The target was the RCK C-terminal domain-containing protein from a Clostridiales bacterium.

Target sequence: MKNNKKAEEESESSGKIIIEVPVCADSQIDNKMLKDIKLPENCLVVSIKRGNKEIIPRGNVLIKSGDILILLVNEKEEALMKERLLNMTGKPII

Starting nanobody (VHH), numbered sequentially along the chain: QVKLQQSGGGLVQPGGSLRLSCAASESLSSIDAMGWYRQAPGNQRELVATITSSGSTNYADSVKGRFTISRDNAKNTVYLQMNNLEPGDTAVYYCNLLVMVDRRDADAYWGQGTQVTVSS

This is the structural model for those sequences.
Amino acid sequence: MKNNKKAEEESESSGKIIIEVPVCADSQIDNKMLKDIKLPENCLVVSIKRGNKEIIPRGNVLIKSGDILILLVNEKEEALMKERLLNMTGKPII
Amino acid sequence: QVKLQQSGGGLVQPGGSLRLSCAASESLSSIDAMGWYRQAPGNQRELVATITSSGSTNYADSVKGRFTISRDNAKNTVYLQMNNLEPGDTAVYYCNLLVMVDRRDADAYWGQGTQVTVSS
Repeated sequence: MKNNKKAEEESESSGKIIIEVPVCADSQIDNKMLKDIKLPENCLVVSIKRGNKEIIPRGNVLIKSGDILILLVNEKEEALMKERLLNMTGKPII
Repeated sequence: QVKLQQSGGGLVQPGGSLRLSCAASESLSSIDAMGWYRQAPGNQRELVATITSSGSTNYADSVKGRFTISRDNAKNTVYLQMNNLEPGDTAVYYCNLLVMVDRRDADAYWGQGTQVTVSS
């Protein structure tokens, strides 16, 4: 079927997926503007969930703990990208 | 450069259904993510649903289970099926397409908007 062929084409080419990453207090990105955060390459914030709101991710938006970042990433890089992002957003122990 | 033509929308009673369409002037195969946003009077625009080039989807919590995003690559069209509509779904709905550029940015293309009104 054509839908199956398109899914196969996406597997052969670099397909994109959505991942969700929560922002923890006192993480590297807490209280920073989106434009000032050094995200990994090939990683784009498409939305920020803050409480019941969906925020358009403009460069001057201040990231806050409790936010959930909705990110577009390469499917084949999902595990690596999650690891990198969790290091940036992870909850500080102390 | 990419032009988007929206269609659908209108007035519907609570519990009703509508299907929004967004046709692109270029192939969807080069598009990384497609989405629907909405803006009610006095509110900020918010993401409603997105679908990626791999078919991955994300929905706002307020529409999960009621709305479905889909695409037809042969027609270069993305759809939003809206079921069990509520007065709180009243808004102007915008489609957009995202093409990632290097690093942390994207080219974004927006449709013209269409009004959805849910009212008895």

All structures and binding changes described here are computational predictions, not experimental observations.

## Variant 1: D to N at position 105

The predicted binding outlook for D to N at position 105, in CDR3, was neutral. The original aspartate only grazed target L44, and the asparagine did the same.

These side chains have nearly the same size and shape, so the substitution mainly removed a negative charge. The lack of an effect suggested that this charge mattered little at the fringe of the interface. The starting design remained the incumbent.

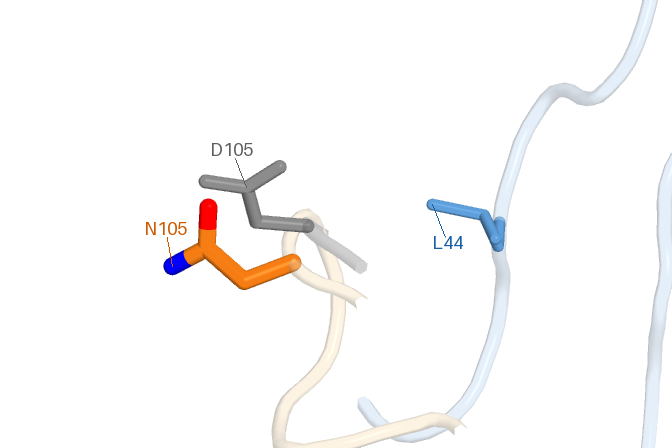
D to N at binder position 105 beside target L44, with the old side chain in gray, the new one in orange and the target in blue. These views use one predicted model apiece and draw its polar contacts as dashes; the discussion ignores those that don't recur across predictions.

## Variant 2: T to A at position 52

If T to A was made at position 52, in CDR2, the nanobody was predicted to bind the target better. The threonine had rested against target K16, I17, I18 and L72 and formed a hydrogen bond to the K16 backbone. Alanine kept the contacts with K16, I17 and I18, but gave up both L72 and the hydrogen bond.

Those losses alone did not explain an improvement. One possibility was that the branched threonine crowded this spot, while a lone methyl group let CDR2 settle more comfortably along the target strand. The A52 variant became the incumbent.

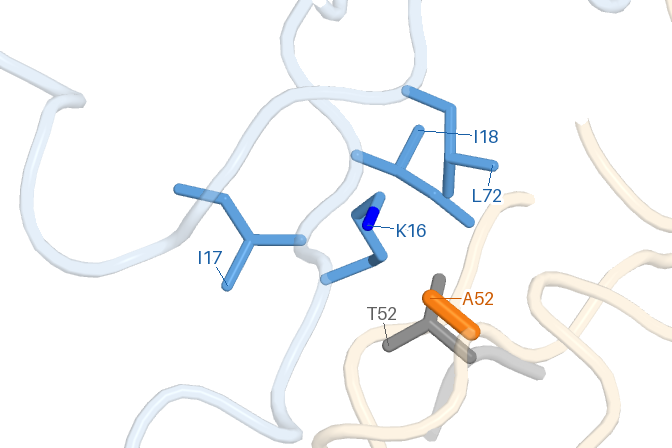
T to A at binder position 52, with target K16, I17, I18 and L72.

## Variant 3: D to W at position 105

D to W at position 105 appeared detrimental to predicted binding. Where the aspartate had brushed target L44, the tryptophan found no lasting contact with the target. The neighbouring binder residue A106 also lost its contact with L44.

A large aromatic ring generally pays off when it has a surface to lie against. Since the similarly sized asparagine had been tolerated here, the likelier problem was bulk disturbing CDR3 rather than the missing charge. The incumbent kept D105.

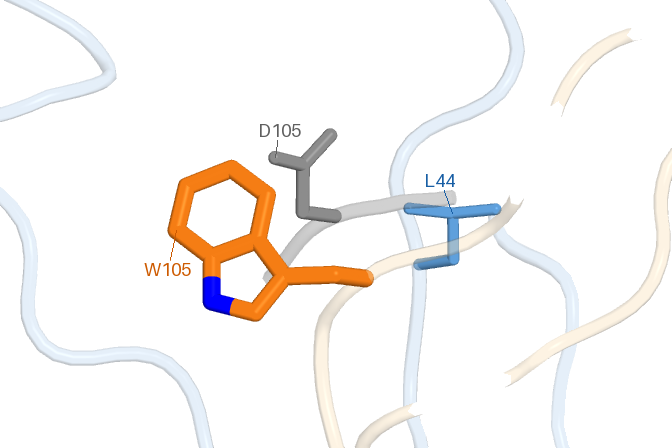
D to W at binder position 105, shown with target L44.

## Variant 4: S to L at position 53

Against the target, the form with S to L at position 53 was predicted to perform far worse than the incumbent. This CDR2 serine had made hydrogen bonds to the backbone of target S14 and K16. Leucine simply leaned on S14, and a new contact between binder D32 and target L72 did not make up the difference.

Exposed backbone offers polar groups that a small hydroxyl can approach and satisfy. Leucine probably suffered both from lacking that hydroxyl and from bringing a bulky hydrocarbon into a polar spot. The substitution was dropped.

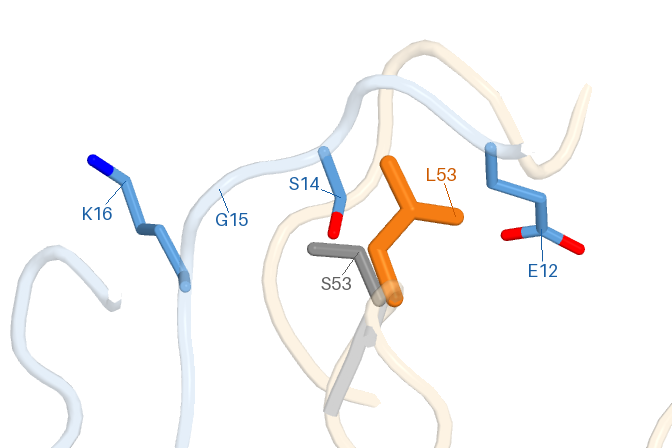
S to L at binder position 53, with target E12, S14, G15 and K16.

## Variant 5: N to K at position 58

N to K at position 58, in CDR2, was best thought of as a downgrade to predicted binding. The asparagine had touched target I18 and I70 while hydrogen bonding to target E20 and K49. Lysine lay along I18, E20 and I70 and formed a salt bridge with target E54, but those hydrogen bonds disappeared. So did a backbone hydrogen bond from binder Y59 to target K49 and the contact between binder A106 and target L44.

A salt bridge can look attractive, but charged groups pay a price for shedding water. Here it apparently failed to cover what was lost, and the incumbent stayed as it was.

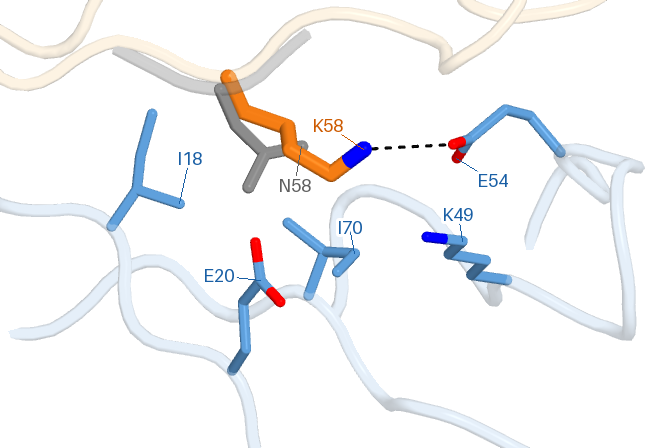
N to K at binder position 58, among target I18, E20, K49, E54 and I70.

## Variant 6: R to N at position 104

The variant with R to N at position 104, in CDR3, was compared with the incumbent, and its predicted binding was judged better. The arginine had only skimmed target K35, I37, K38, L39, C43 and L44. Asparagine sat against L39 and made hydrogen bonds to the backbone of target P40 and C43.

A long, flexible side chain had given way to a short amide with definite partners, which plausibly accounted for the gain. Removing a positive charge near the target's lysines may also have helped. N104 joined A52 in the new incumbent.

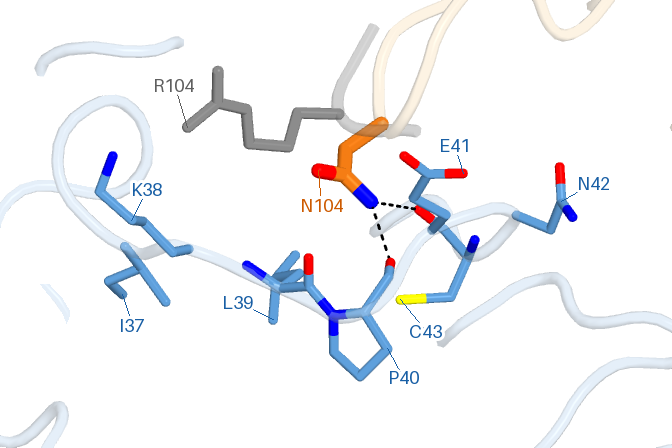
R to N at binder position 104, alongside the target stretch from I37 to C43.

## Variant 7: N to Y at position 104

For N to Y at position 104, the computed binding outlook was strongly negative. Tyrosine still met target L39, but the hydrogen bonds to the P40 and C43 backbone were gone. Next door, binder R103 lost its backbone-to-backbone hydrogen bond with target N42.

The ring probably could not fit where the amide had been, and so shifted the adjoining part of CDR3. Together with the arginine result, this suggested that the target loop suited a compact hydrogen-bonding partner. N104 was retained.

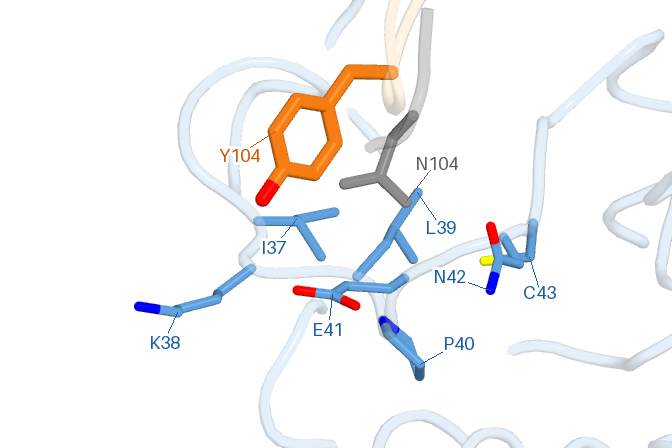
N to Y at binder position 104, with target residues I37 through C43, including L39, P40 and N42.

## Variant 8: M to L at position 100

If M to L was made at position 100, in CDR3, the nanobody was expected to bind worse. Methionine had reached across target K16, N42, C43, L44 and L72. Leucine held on to N42 and L44 only.

The substitution is often called conservative because both residues are hydrophobic and similar in volume. Methionine, however, is longer, unbranched and more flexible, and it seemed to need that reach to span the target's loop and strands. The incumbent kept M100.

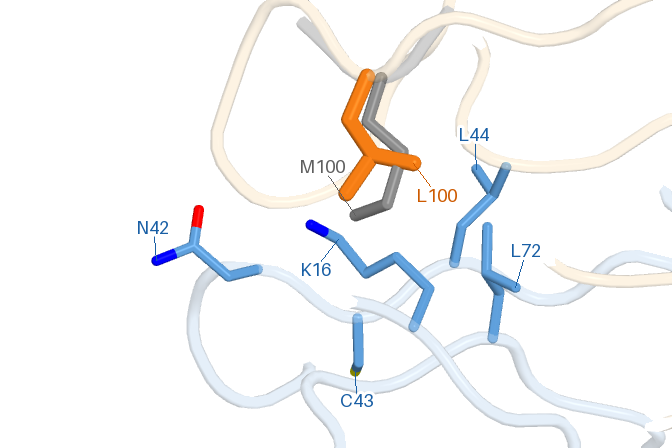
M to L at binder position 100, with target K16, N42, C43, L44 and L72.

## Variant 9: I to M at position 51

I to M at position 51, in CDR2, appeared inconsequential for modelled binding. Isoleucine and methionine each made only a glancing contact with target I18.

Neighbouring residues in an extended chain tend to point in opposite directions, so sitting beside an interface residue need not make a side chain important. This exchange of hydrophobic residues apparently offered the target nothing new, and it was not carried forward.

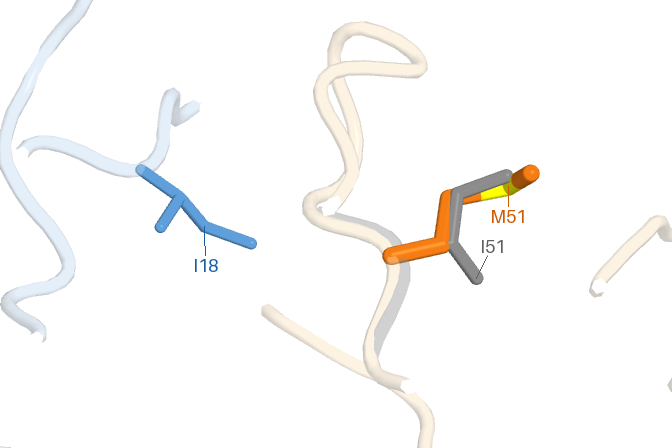
I to M at binder position 51, shown with target I18.

## Variant 10: S to A at position 53

Against the target, the form with S to A at position 53 performed worse than the incumbent in the predictions. The serine's hydrogen bond to the backbone of target K16 was lost, and alanine was left scarcely in touch with that residue.

This was a cleaner test than leucine because it removed the hydroxyl without adding bulk. It pointed to a real contribution from the hydrogen bond, with leucine's size perhaps explaining its heavier penalty. S53 stayed.

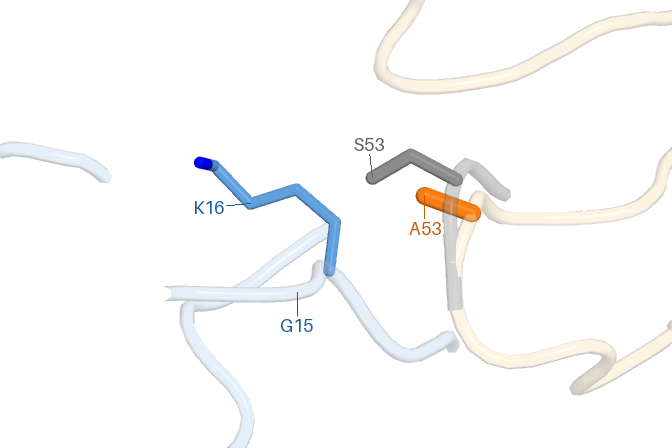
S to A at binder position 53, next to target G15 and K16.

## Variant 11: A to Y at position 52

A to Y at position 52 amounted to a major downgrade in predicted binding. Alanine had fitted against target K16, I17 and I18. With tyrosine, the nanobody could not be placed reliably on the target, so there were no new contacts to interpret.

A reasonable inference was that the ring had no room where CDR2 ran so close to the target strand. The incumbent kept A52.

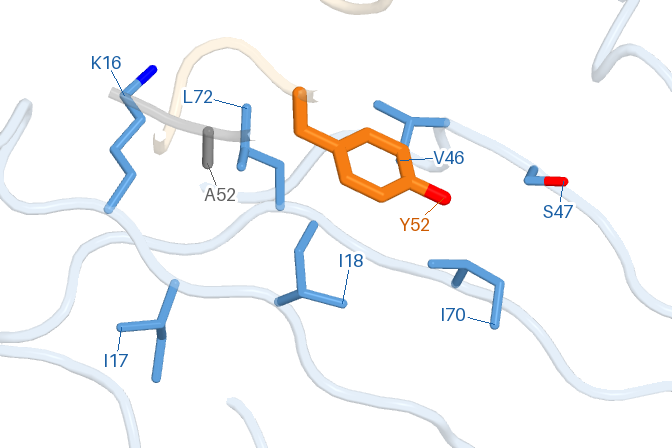
A to Y at binder position 52, with target K16, I17, I18, V46, S47, I70 and L72.

## Variant 12: D to Y at position 32

When the variant with D to Y at position 32, in CDR1, was weighed against the incumbent, its computed binding was judged far worse. The aspartate had lain against target K16 and formed a salt bridge with it. The tyrosine variant gave no trustworthy arrangement of the complex.

Tyrosine removed the negative charge and added considerable bulk at once. Either could have done the damage, and this variant could not separate them. D32 was kept.

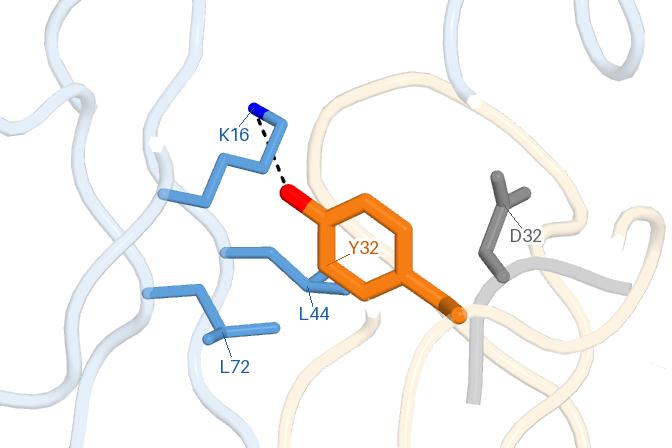
D to Y at binder position 32, with target K16, L44 and L72.

## Variant 13: A to V at position 52

The predicted binding outlook for A to V at position 52 was strongly negative. In place of alanine's contacts with target K16, I17 and I18, no dependable binding geometry emerged.

Valine is much smaller than tyrosine, so even modest branching seemed unwelcome. It is also shaped much like the original threonine, which had been accommodated, perhaps because its hydrogen bond to the target K16 backbone partly offset the crowding. Valine had no hydroxyl to offer in return, and A52 again remained.

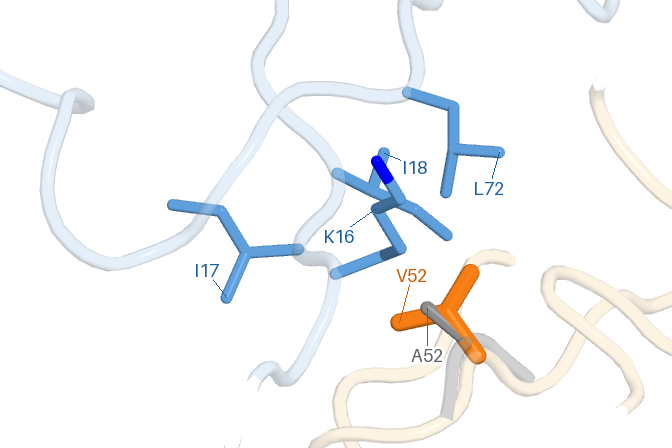
A to V at binder position 52, beside target K16, I17, I18 and L72.

## Variant 14: S to E at position 53

If S to E was made at position 53, binding was predicted to be worse. Glutamate made a hydrogen bond to target S14 in place of serine's bond to the K16 backbone. Binder A52 also lost contact with target K16, and binder N58 with target I18.

Polarity alone was evidently not enough, and the longer side chain may have nudged CDR2 out of position. Like leucine and alanine, glutamate gave up the bond to K16. The incumbent retained serine.

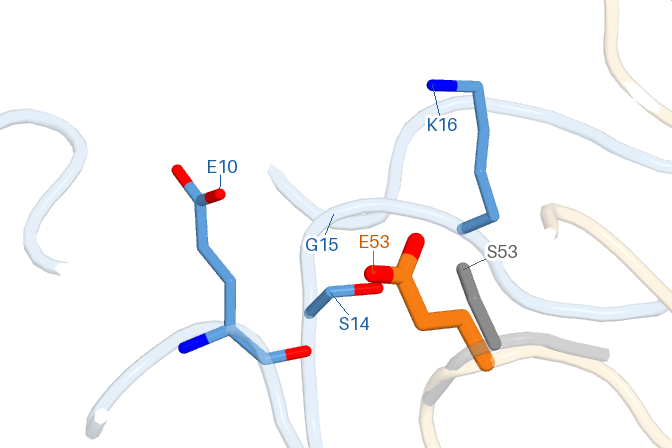
S to E at binder position 53, with target E10, S14, G15 and K16.

## Variant 15: D to A at position 32

D to A at position 32 appeared highly detrimental to predicted binding. The salt bridge with target K16 vanished, and alanine made only faint contact with K16 and L72. The effect reached CDR3, where binder M100 came away from target N42, C43 and L72.

Because a small replacement had now fared badly as well as a large one, the lost carboxylate was the simplest shared explanation. Its pairing with target K16 may also have helped to seat M100, which touched the same lysine. D32 stayed in the incumbent.

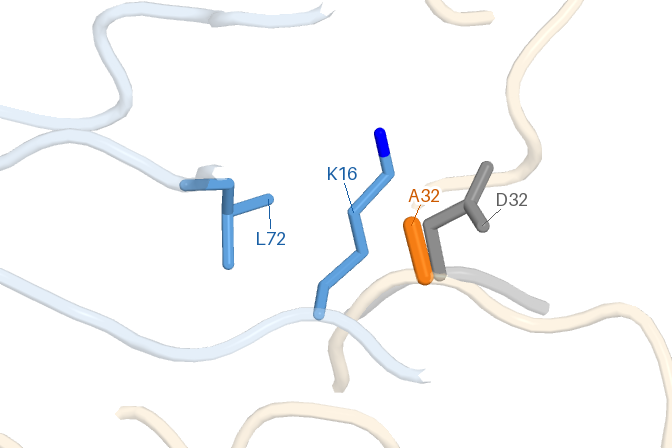
D to A at binder position 32, with target K16 and L72.

## Variant 16: N to Y at position 58

Against the target, the form with N to Y at position 58 was predicted to perform better than the incumbent. Asparagine had contacted target I18 and I70 and hydrogen bonded to E20. Tyrosine spread over target I18, E20, E54 and I70, and hydrogen bonded to E54 instead.

The backbone hydrogen bond from binder Y59 to target K49 was lost, as it had been with lysine, so that loss alone did not decide either outcome. A rigid ring with a polar tip probably suited this patch of isoleucines and glutamates better than a small amide or a flexible, charged chain. Y58 was carried forward.

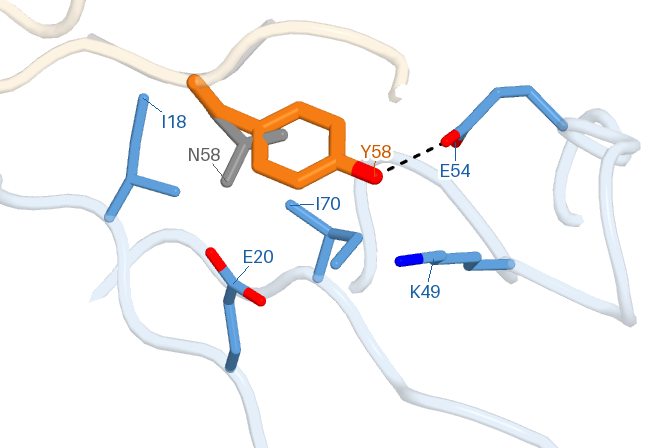
N to Y at binder position 58, among target I18, E20, K49, E54 and I70.

## The resulting design and what the target favored

The best design combined T to A at position 52, R to N at position 104 and N to Y at position 58. It was predicted to bind far better than the starting nanobody, and its interface was modelled with confidence.

Final sequence: QVKLQQSGGGLVQPGGSLRLSCAASESLSSIDAMGWYRQAPGNQRELVATIASSGSTYYADSVKGRFTISRDNAKNTVYLQMNNLEPGDTAVYYCNLLVMVDRNDADAYWGQGTQVTVSS

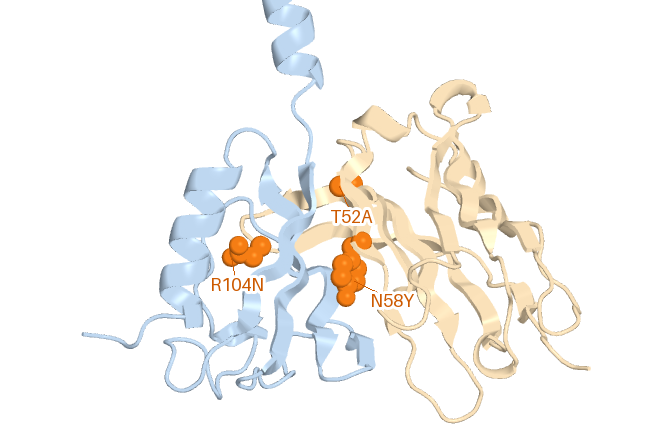
The whole final complex, with the target in pale blue, the binder in pale orange and the substituted side chains A52, Y58 and N104 as orange spheres.

Along the target strand from K16 to I18, the predictions favored a close-fitting CDR2, with tiny alanine at binder position 52 and a serine hydroxyl at 53 to meet the backbone. At position 58 they favored tyrosine, which covered target I18 and I70 while hydrogen bonding to target E54. In CDR1 they favored aspartate at 32, paired with target K16. In CDR3 they favored long, flexible methionine at 100 and a short amide at 104 for the backbone of the target loop from L39 to C43.

The predictions went against added bulk or branching at binder position 52, replacing the serine at 53, removing the acid at 32, lysine at 58, leucine at 100 and large side chains at 104 or 105. Mild substitutions at the peripheral positions 51 and 105 made no appreciable difference. Overall, the modelled target preferred small, well-placed side chains against its backbone, and rewarded an aromatic ring at the mixed hydrophobic and acidic patch facing position 58.